# Reading an Antibody Interface Swap by Swap: DUF1659 Domain-Containing Protein

The target is the DUF1659 domain-containing protein from *Mesobacillus maritimus*. The binder is an antibody Fv, with residues numbered sequentially along each chain.

Target sequence: MAQQHIKNTRLTLVYETGLNEKGEPIFKGKSYSTIKMSATADQLHQAAVALSGLCVNPLSSIERTDNYDVM

Starting design, the first reference: VH: EVKLQQSGAELVKPGASVKLSCTASGFTFTDHFIHWVKQRPGQGLEWIGRIFPGKGTTKYDPKFQGKATITVDMYSNIAYLRLTSLTSEDTAVYYCGRQQNTRGIDLWGAGTTVTVSS VL: DIELTQSPSSVPVTLGESVSISCRSSTSLGRGSLVNRLYWFLQRPGQSPQLLIYYASNRYSGVSDRFSGSGSGTDFTLRISRVEAGDFGVYYCLQSLGTPYTFGSGTKLEIK

Folding the sequences together gives this model.
């Protein structure tokens, strides 16, 4: 029976950096690749909000990416 | 100095057309939306539309399509609002405003008063 | 069109008091994003509008910290602490989520 095992976790803060000529948002992500896999959504959210306070661009979304080994 | 200089007051007859100007200085005109906003005497603000001068792309409130036309002269840094088939409902102050990126309309002209009178 | 309903339509205020004014949207201005596309403006008598708050809660450069914006989704508040003479005029909210952009009807802040 195949199983999956979490390998690493990445946190990406997505900022709105401007608008295009059609008035649509332009986004840029800042990623943090050595995130504790045990981090909860609340911990990630709190950290992201604090980090975003150092950025002049508004924080649009917070993304968590988990990679797995399937074996 | 960063500013928007609007043209002077207009007294016009019903049925006529008028073209208002908004001259930008102190910022890169082609990189910022220019908005037009209407305010009737003693009333609130109404968004007419916007233009992105570098591409000439426009958006209008449907209420103003056929009434208002927004154009630019990129080389003179002037935005224009043309109003046609004027009626007493067009008597208002017309503002131009620059949108700075995500910060909104942060720079406003002083407004141009249009009075439609027979 | 996205409708913005402001309340109250006018509010008399004594200098030094604090006041809150409300803007309610007919649809969520956040839509699954942390960004709420709402702005606050002040128009003093005989003047052009002046931007105070962008994206619901961010003070524009040079705006006094006596002004604070809050709220998300459909309900937004502008709070003015320690009201000064320069704060009197009409306050407007504006949404930029969808075209046409729409202003609220205004809240007049006047001396009591």
């Amino acid at each position: 029976m195949a199983q999956q095992h979490i390998k690493n976790t990445r946190l990406t803060l997505v900022y709105e950096t401007g608008l295009n000529e059609k008035g649509e948002p332009i986004f840029k992500g800042k990623s943090y690749s050595t995130i504790k896999m045990s981090a909860t959504a609340d911990q990630l959210h709190q950290a992201a909000v604090a980090l975003s306070g150092l950025c002049v661009n508004p924080l649009s979304s917070i993304e968590r990416t988990d990679n797995y080994d399937v074996m | 100095e960063v500013k928007l200089q609007q043209s002077g007051a207009e007294l016009v007859k019903p049925g006529a057309s008028v073209k208002l100007s908004c001259t930008a200085s102190g910022f890169t005109f082609t990189d910022h939306f220019i908005h037009w906003v209407k305010q009737r005497p003693g009333q609130g603000l109404e968004w007419i539309g916007r233009i992105f001068p570098g591409k000439g792309t426009t958006k209008y409130d449907p209420k103003f399509q056929g009434k208002a036309t927004i154009t630019v002269d990129m080389y003179s840094n002037i935005a224009y609002l043309r109003l046609t088939s004027l009626t007493s409902e067009d008597t208002a102050v017309y503002y131009c405003g620059r949108q700075q990126n995500t910060r909104g309309i942060d720079l406003w002209g002083a407004g141009t008063t249009v009075t439609v009178s027979s | 069109d996205i409708e913005l309903t402001q309340s109250p339509s006018s509010v008399p205020v004594t200098l030094g008091e604090s006041v809150s004014i409300s803007c309610r949207s007919s649809t969520s201005l956040g839509r699954g994003s942390l960004v709420n596309r709402l702005y606050w403006f002040l128009q003093r008598p005989g003047q052009s509008p002046q931007l105070l708050i962008y994206y619901a809660s961010n003070r524009y450069s040079g705006v006094s910290d006596r002004f604070s914006g809050s709220g998300s989704g459909t309900d937004f508040t502008l709070r003015i602490s320690r009201v000064e003479a320069g704060d009197f005029g009409v306050y407007y909210c504006l949404q930029s989520l969808g075209t046409p952009y729409t202003f609220g009807s205004g809240t007049k802040l006047e001396i009591k």

Every structure here is a computed model, and every effect on binding is a computational prediction, not a measurement.

## 1. Light-chain Val35Ala/Arg37Lys

Is the light-chain Val35Ala/Arg37Lys variant a weaker or stronger partner for the target? Both residues sit in CDR-L1. In the reference, Val35 packs against target Ser60, while Arg37 forms a salt bridge with target Glu16.

Much weaker, it appears from the prediction, so the reference stays. The model cannot place either new side chain reliably, which leaves no new contacts to read. Alanine offers less nonpolar surface than valine, which may contribute, but lysine keeps the positive charge. With two swaps made together, the loss cannot be assigned to either.

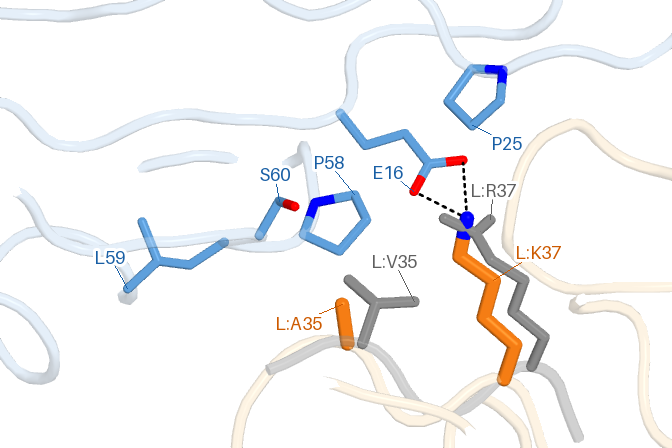
Close-up of light-chain Val35Ala/Arg37Lys with target Glu16, Pro25, Pro58, Leu59 and Ser60; the old side chains are gray, the new ones orange and the target's residues blue. Here and below, any dashes link polar atoms that lie close in one sampled model; only those that persist from model to model count as bonds in the text.

## 2. Light-chain Val35His

How does light-chain Val35His, on its own, change binding to the target? The reference still has Val35 resting on target Ser60, with a small nonpolar side chain.

It is predicted to erode binding badly, and the reference is kept. The new histidine has no dependable modelled position, so its contacts remain unknown. Histidine is larger and more polar than valine, and a plausible inference is that this spot does not welcome that change. Here, at least, the swap stands alone, so the predicted loss belongs to position 35.

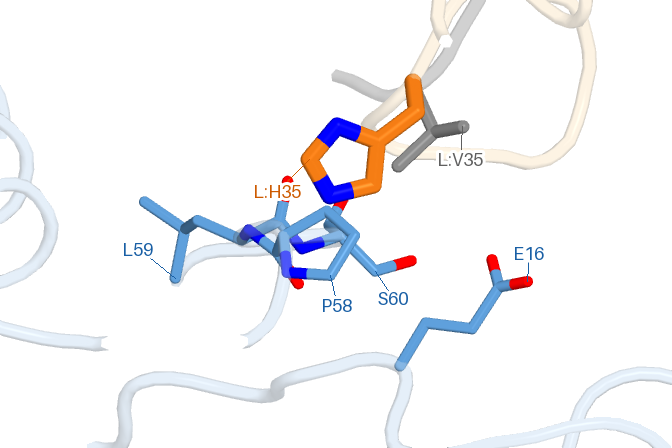
Close-up of light-chain Val35His, laid onto the earlier design's pose, with target Glu16, Pro58, Leu59 and Ser60.

## 3. Heavy-chain Asn101Thr with light-chain Leu34Phe

What consequence do heavy-chain Asn101Thr and light-chain Leu34Phe have for binding? Asn101, in CDR-H3, uses its side chain to hydrogen-bond the backbone of target Thr17. Leu34, in CDR-L1, packs against target Leu59, Ser60, Ser61 and Ile62, and its backbone hydrogen-bonds the backbone of Ser60.

Binding is predicted to become weaker, and neither swap is carried forward. Neither replacement can be positioned with confidence. Threonine is smaller than asparagine and lacks its amide, so the bond to Thr17 may be compromised, but the pairing prevents a firm assignment.

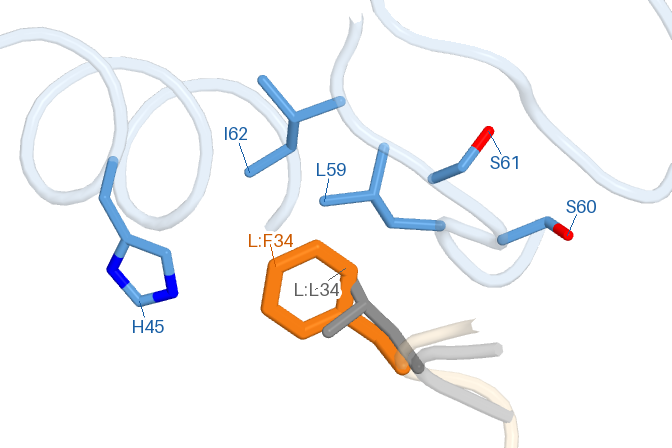
Close-up of light-chain Leu34Phe with target His45, Leu59, Ser60, Ser61 and Ile62.

## 4. Light-chain Leu34Pro

Is the light-chain Leu34Pro variant the better binder here? In the reference, Leu34 contributes both a nonpolar side chain, lying against target Leu59, Ser60, Ser61 and Ile62, and a backbone-to-backbone hydrogen bond with Ser60.

No, it is predicted to be far worse, and Leu34 stays. The model gives no trustworthy placement for the proline. Proline has no backbone N–H to donate and restricts the chain's shape, so it probably suits a residue with a backbone role poorly.

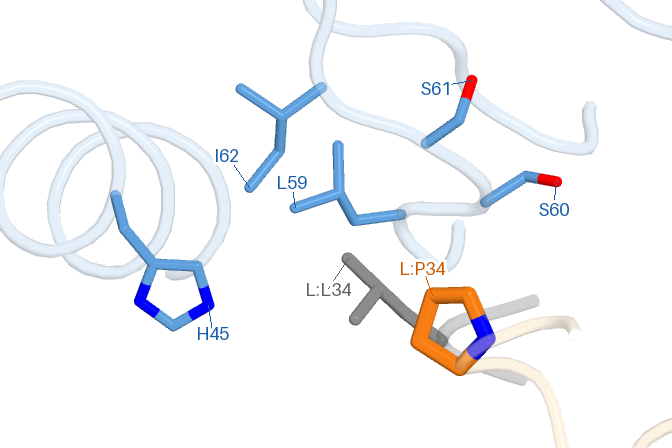
Close-up of light-chain Leu34Pro with target His45, Leu59, Ser60, Ser61 and Ile62.

## 5. Heavy-chain Thr102Tyr

If heavy-chain Thr102Tyr were made, would binding to the target suffer? Thr102 lies in CDR-H3, where its small side chain packs against target Glu16 and Gly18.

No, binding is predicted to improve, and this candidate becomes the new reference. Tyr102 now packs against target Glu16, Thr17 and Pro58, hydrogen-bonds the backbone of Val56 and forms another hydrogen bond with Asn57. It gives up the contact with Gly18. The likely reason is size combined with polarity: tyrosine offers a broad ring and a hydroxyl where threonine reaches less of the target.

## 6. Light-chain Tyr55Val

Is binding gained or reduced with light-chain Tyr55Val? Tyr55 belongs to CDR-L2. It packs against target Glu16 and Pro58 and also hydrogen-bonds Glu16.

Reduced, and by a large margin, according to the prediction; Tyr55 is retained. No reliable pose is available for the valine. Still, valine is smaller and its side chain cannot hydrogen-bond, so it probably cannot replace what tyrosine provides beside Glu16.

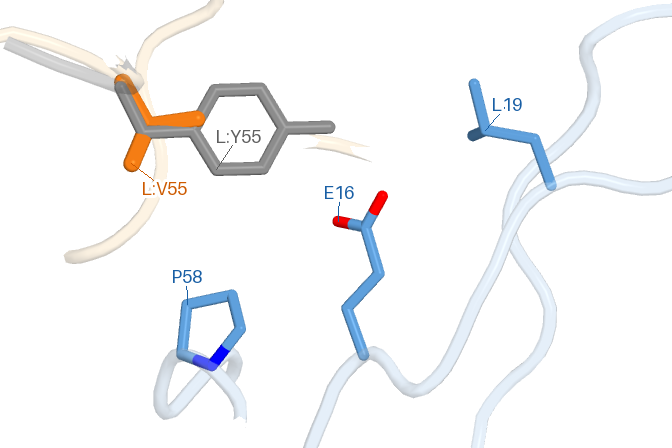
Close-up of light-chain Tyr55Val with target Glu16, Leu19 and Pro58.

## 7. Heavy-chain Tyr102Glu

Is the heavy-chain Tyr102Glu variant a weaker or stronger partner than the reference? The residue being replaced is the recently introduced Tyr102, which packs against target Glu16, Thr17 and Pro58 and hydrogen-bonds Asn57 and the backbone of Val56.

Much weaker, the model suggests, so Tyr102 remains. Glu102 keeps only the packing on target Pro58. Nearby, heavy-chain Asn101 also loses a hydrogen bond to the backbone of Leu19. Besides losing the aromatic ring, the swap brings a negative charge towards a region containing target Glu16, and like charges repel, which may add to the cost.

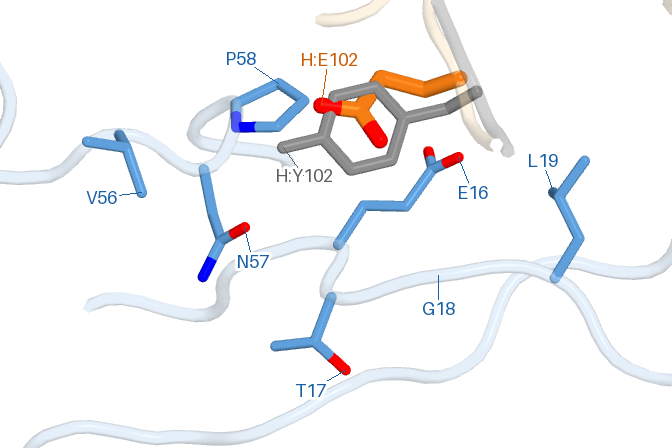
Close-up of heavy-chain Tyr102Glu with target Glu16, Thr17, Gly18, Leu19, Val56, Asn57 and Pro58.

## 8. Light-chain Tyr55Met

How does light-chain Tyr55Met change binding? Tyr55 in the reference touches target Glu16 and Pro58, and its hydrogen bond to Glu16 adds a polar link.

It is predicted to erode binding, and the reference is unchanged. Met55 still packs against target Pro58, but both the packing on Glu16 and the hydrogen bond are gone. Methionine is nonpolar and flexible, so it can cover the proline yet probably cannot satisfy the acidic residue beside it.

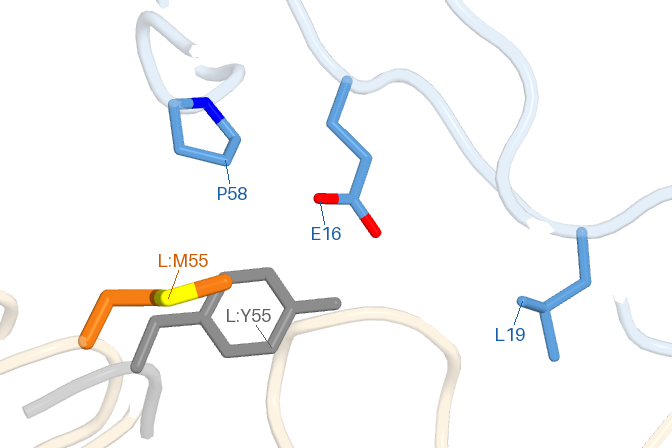
Close-up of light-chain Tyr55Met with target Glu16, Leu19 and Pro58.

## 9. Heavy-chain Tyr102His

What consequence does heavy-chain Tyr102His have for binding? Tyr102 is again the residue replaced, with its packing on target Glu16, Thr17 and Pro58 and its hydrogen bonds to Asn57 and the Val56 backbone.

Binding is predicted to become weaker, and tyrosine is kept. His102 continues to pack against target Thr17 and Pro58, but the contact with Glu16 and both hydrogen bonds disappear. Histidine is aromatic and polar too, but smaller; the reduced reach is a reasonable explanation.

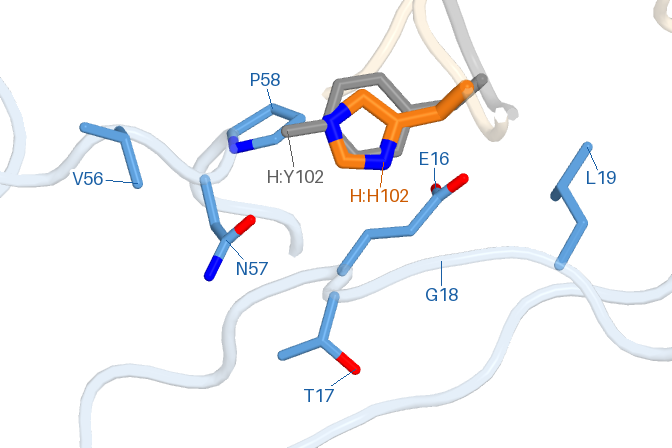
Close-up of heavy-chain Tyr102His with target Glu16, Thr17, Gly18, Leu19, Val56, Asn57 and Pro58.

## 10. Heavy-chain Thr57Tyr with light-chain Asn58Arg

Is the variant carrying heavy-chain Thr57Tyr and light-chain Asn58Arg the better binder here? Thr57, in CDR-H2, makes only a marginal contact with target Glu21. Asn58, in CDR-L2, has no lasting contact with the target.

Yes, it is predicted better, and both swaps enter the new reference. Tyr57 packs against target Glu21 and Lys22, while Arg58 packs against Pro58. Light-chain Val35 also gains contact with Pro58, though Leu34 loses its contact with Ser61. Two larger side chains cover more of the target, a likely source of the gain, but their separate shares are unknown.

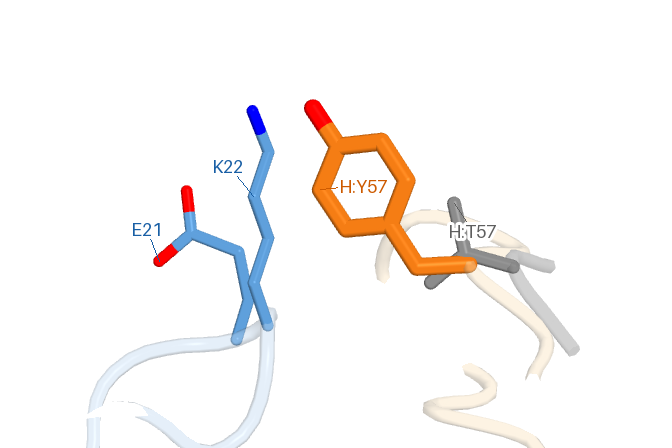
Close-up of heavy-chain Thr57Tyr with target Glu21 and Lys22.

## 11. Heavy-chain Tyr57Trp with light-chain Tyr55Phe

If heavy-chain Tyr57Trp and light-chain Tyr55Phe were made, would binding suffer? Tyr57 packs against target Glu21 and Lys22. Tyr55 packs against target Glu16 and Pro58 and hydrogen-bonds Glu16.

Yes, it is predicted to suffer heavily, and both tyrosines stay. The model settles on no dependable position for either new side chain. Phenylalanine keeps the ring but lacks the hydroxyl, so losing the bond to Glu16 may matter; the simultaneous tryptophan swap leaves that unproven.

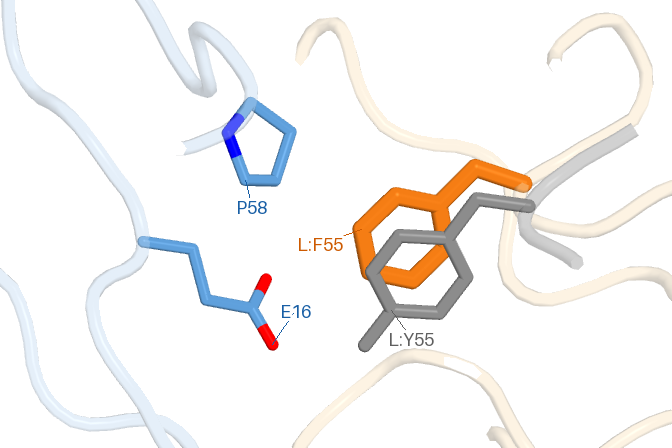
Close-up of light-chain Tyr55Phe with target Glu16 and Pro58.

## 12. Heavy-chain Gln99Phe with light-chain Tyr55Gln

Is binding gained or reduced with heavy-chain Gln99Phe and light-chain Tyr55Gln? Gln99, in CDR-H3, just grazes target Leu19. Tyr55 has the fuller role, packing against Glu16 and Pro58 and hydrogen-bonding Glu16.

Reduced, and greatly, by the model's estimate; neither swap is kept. Both replacements lack a reliable pose. Glutamine is polar but has no aromatic ring, so polarity alone may be insufficient at position 55. The accompanying phenylalanine could equally be involved.

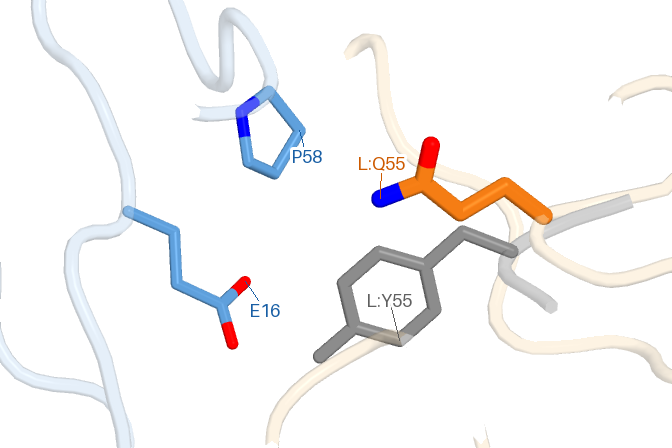
Close-up of light-chain Tyr55Gln with target Glu16 and Pro58.

## 13. Heavy-chain Tyr57His with light-chain Leu34Val

Is the variant with heavy-chain Tyr57His and light-chain Leu34Val a weaker or stronger partner? Tyr57 lies against target Glu21 and Lys22. Leu34 packs against Leu59, Ser60 and Ile62, with its backbone bonded to that of Ser60.

Much weaker, by prediction, and the reference holds. His57 preserves the contacts with target Glu21 and Lys22. Val34 keeps the backbone bond and touches Ser60, but loses Leu59 and Ile62; light-chain Val35 also loses Pro58. Valine's shorter side chain probably explains the lost packing, though not necessarily the whole result.

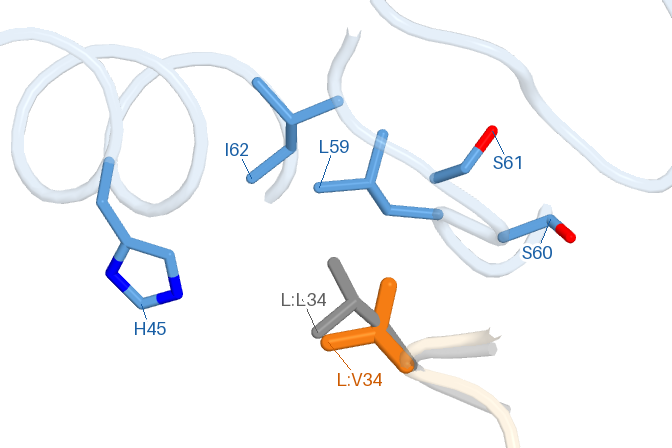
Close-up of light-chain Leu34Val with target His45, Leu59, Ser60, Ser61 and Ile62.

## 14. Light-chain Arg37Tyr/Tyr55Arg

How does light-chain Arg37Tyr/Tyr55Arg change binding to the target? The pair puts a tyrosine where arginine was and an arginine where tyrosine was. Arg37 supplies a salt bridge to target Glu16; Tyr55 packs against Glu16 and Pro58 and hydrogen-bonds Glu16.

It is predicted to erode binding, so the original arrangement stays. Arg55 does form a salt bridge with target Glu16, and Tyr37 packs against Pro25. Heavy-chain Tyr102 gains contact with Asn57, but light-chain Val35 loses Pro58. A positive charge near Glu16 is therefore not enough by itself; losing Tyr55's packing on Pro58 may contribute.

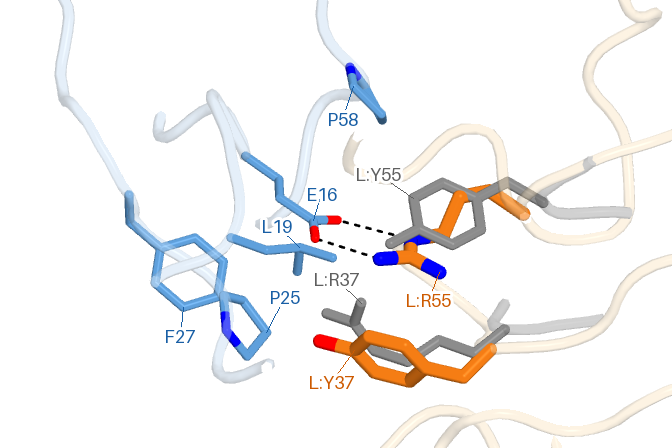
Close-up of light-chain Arg37Tyr/Tyr55Arg with target Glu16, Leu19, Pro25, Phe27 and Pro58.

## 15. Heavy-chain Tyr102Asn with light-chain Arg37Lys

What consequence do heavy-chain Tyr102Asn and light-chain Arg37Lys have for binding? In the current reference, Tyr102 packs against target Glu16, Thr17 and Pro58 and hydrogen-bonds Asn57. Arg37 holds its salt bridge with Glu16.

Binding is predicted to become much weaker, and neither swap is adopted. Lys37 preserves the salt bridge. Asn102 hydrogen-bonds the backbone of target Glu16 and packs on Gly18, but tyrosine's former contacts vanish. Light-chain Arg58 gains hydrogen bonds to the backbones of Val56 and Asn57, while heavy-chain Phe33 loses Lys22. Asparagine's smaller, non-aromatic side chain is a plausible culprit, but lysine's part is not isolated.

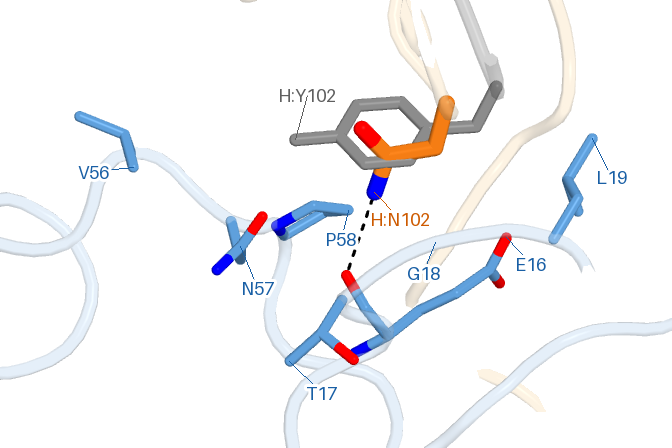
Close-up of heavy-chain Tyr102Asn with target Glu16, Thr17, Gly18, Leu19, Val56, Asn57 and Pro58.

## 16. Heavy-chain Tyr57Thr with light-chain Leu34Phe

Is the variant with heavy-chain Tyr57Thr and light-chain Leu34Phe predicted to be the better binder? Tyr57 packs against target Glu21 and Lys22. Leu34 covers Leu59, Ser60 and Ile62 and keeps its backbone bond to Ser60.

No, it is predicted to be comparable, and the reference is not replaced. Thr57 has only slight contact with target Glu21. Phe34 retains the backbone bond and all of leucine's packing, adding Ser61. Phenylalanine's larger nonpolar surface may offset what is lost at position 57, but the pair does not reveal either effect separately.

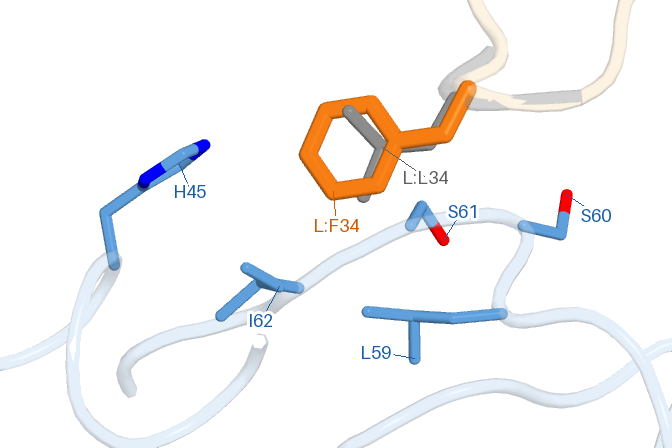
Close-up of light-chain Leu34Phe with target His45, Leu59, Ser60, Ser61 and Ile62.

## 17. Heavy-chain Gln100Glu with light-chain Val35Ile

If heavy-chain Gln100Glu and light-chain Val35Ile were made, would binding suffer? Gln100, in CDR-H3, has no lasting target contact. Val35 packs against target Pro58 and Ser60.

No, binding is predicted to improve, and both swaps join the new reference. Glu100 still makes no lasting contact, so the model shows no direct role for it. Ile35 packs against target Glu16, Pro58, Leu59 and Ser60. Isoleucine's slightly larger nonpolar side chain probably helps, although the joint test cannot exclude an effect from Glu100.

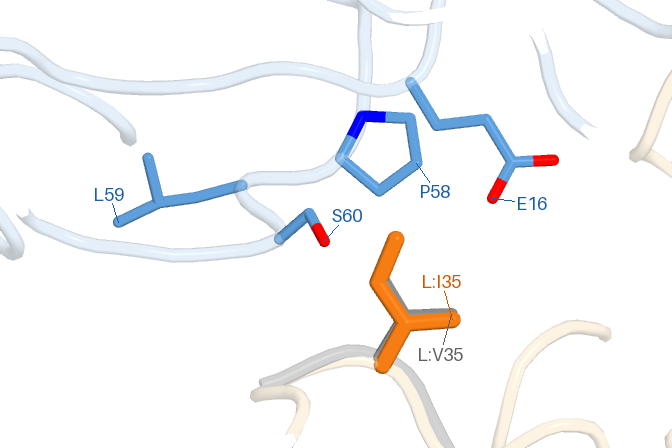
Close-up of light-chain Val35Ile with target Glu16, Pro58, Leu59 and Ser60.

## 18. Light-chain Arg37Gln

Is binding gained or reduced with light-chain Arg37Gln? Arg37 is the reference's salt-bridge partner for target Glu16, and this swap removes its positive charge while leaving a polar side chain.

Reduced, by a wide predicted margin, and Arg37 stays. Gln37 makes no lasting contact. Light-chain Arg31 forms a salt bridge with target Glu16 and packs on Pro25, and heavy-chain Asn101 gains Gly18. Yet light-chain Ser33 loses its hydrogen bond to Ser60, apart from its bond to that residue's backbone, and Ile35 loses Glu16. The substitute salt bridge apparently does not compensate.

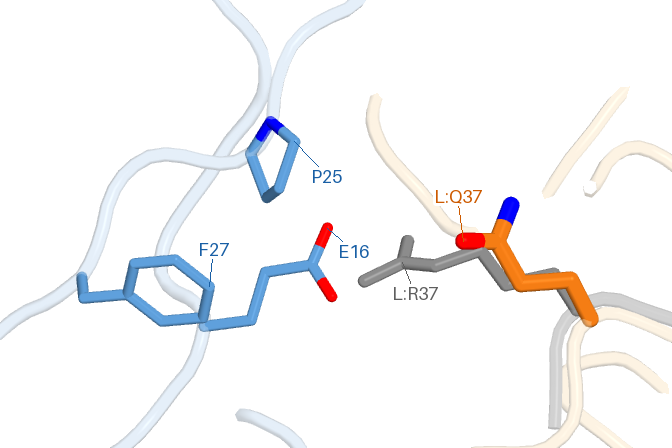
Close-up of light-chain Arg37Gln with target Glu16, Pro25 and Phe27.

## The design that emerges

The overall best is the reference formed by heavy-chain Thr57Tyr, Gln100Glu and Thr102Tyr with light-chain Val35Ile and Asn58Arg. It is predicted to bind far better than the starting design, with moderate confidence in its modelled interface.

Final design: VH: EVKLQQSGAELVKPGASVKLSCTASGFTFTDHFIHWVKQRPGQGLEWIGRIFPGKGYTKYDPKFQGKATITVDMYSNIAYLRLTSLTSEDTAVYYCGRQENYRGIDLWGAGTTVTVSS VL: DIELTQSPSSVPVTLGESVSISCRSSTSLGRGSLINRLYWFLQRPGQSPQLLIYYASRRYSGVSDRFSGSGSGTDFTLRISRVEAGDFGVYYCLQSLGTPYTFGSGTKLEIK

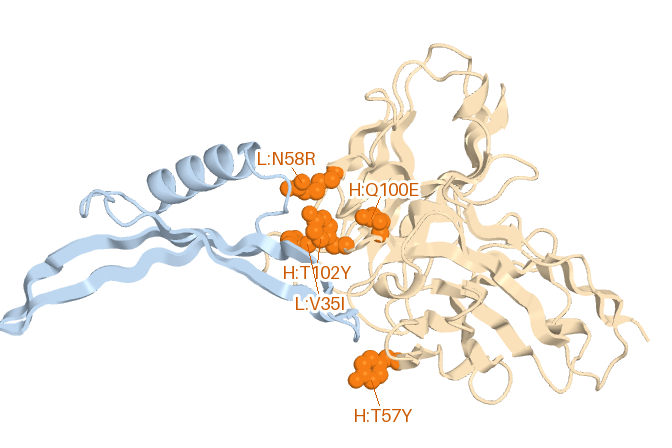
The whole final complex, with the target pale blue, the binder pale orange and the side chains that differ from the start shown as orange spheres.

## What this target wants from a binder

The predictions favor a large side chain at heavy-chain position 102 that combines an aromatic ring with a hydroxyl. Tyrosine outperforms threonine, glutamate and histidine in single swaps; asparagine also fares poorly, but alongside another change. Light-chain position 55 likewise favors tyrosine, which serves both target Glu16 and Pro58. Valine and methionine lose on their own, while the phenylalanine, glutamine and arginine results are shared with other swaps.

At light-chain position 37, the predictions favor arginine facing target Glu16. Removing its charge with glutamine is costly, whereas lysine has never been tested alone. Position 35 favors a compact nonpolar side chain: histidine is a poor choice, and isoleucine looks promising with the caveat of its partner swap. Position 34 favors a nonpolar residue that preserves the backbone bond to target Ser60. Proline is best avoided, valine is doubtful, and phenylalanine gives mixed results in combinations.

Around target Glu21 and Lys22, heavy-chain Phe33, Arg50, Phe52 and Lys55 supply modelled contacts, as does light-chain Ser33 at target Ser60, but none of these five has been varied. Heavy-chain Asn101 reaches the backbones of Thr17 and Leu19; its only replacement came in a losing pair. Heavy-chain Tyr57 and light-chain Arg58 add coverage, yet their individual value remains open. Overall, the predictions favor aromatic and nonpolar cover over Pro58, positive charge near Glu16, and caution about adding negative charge there.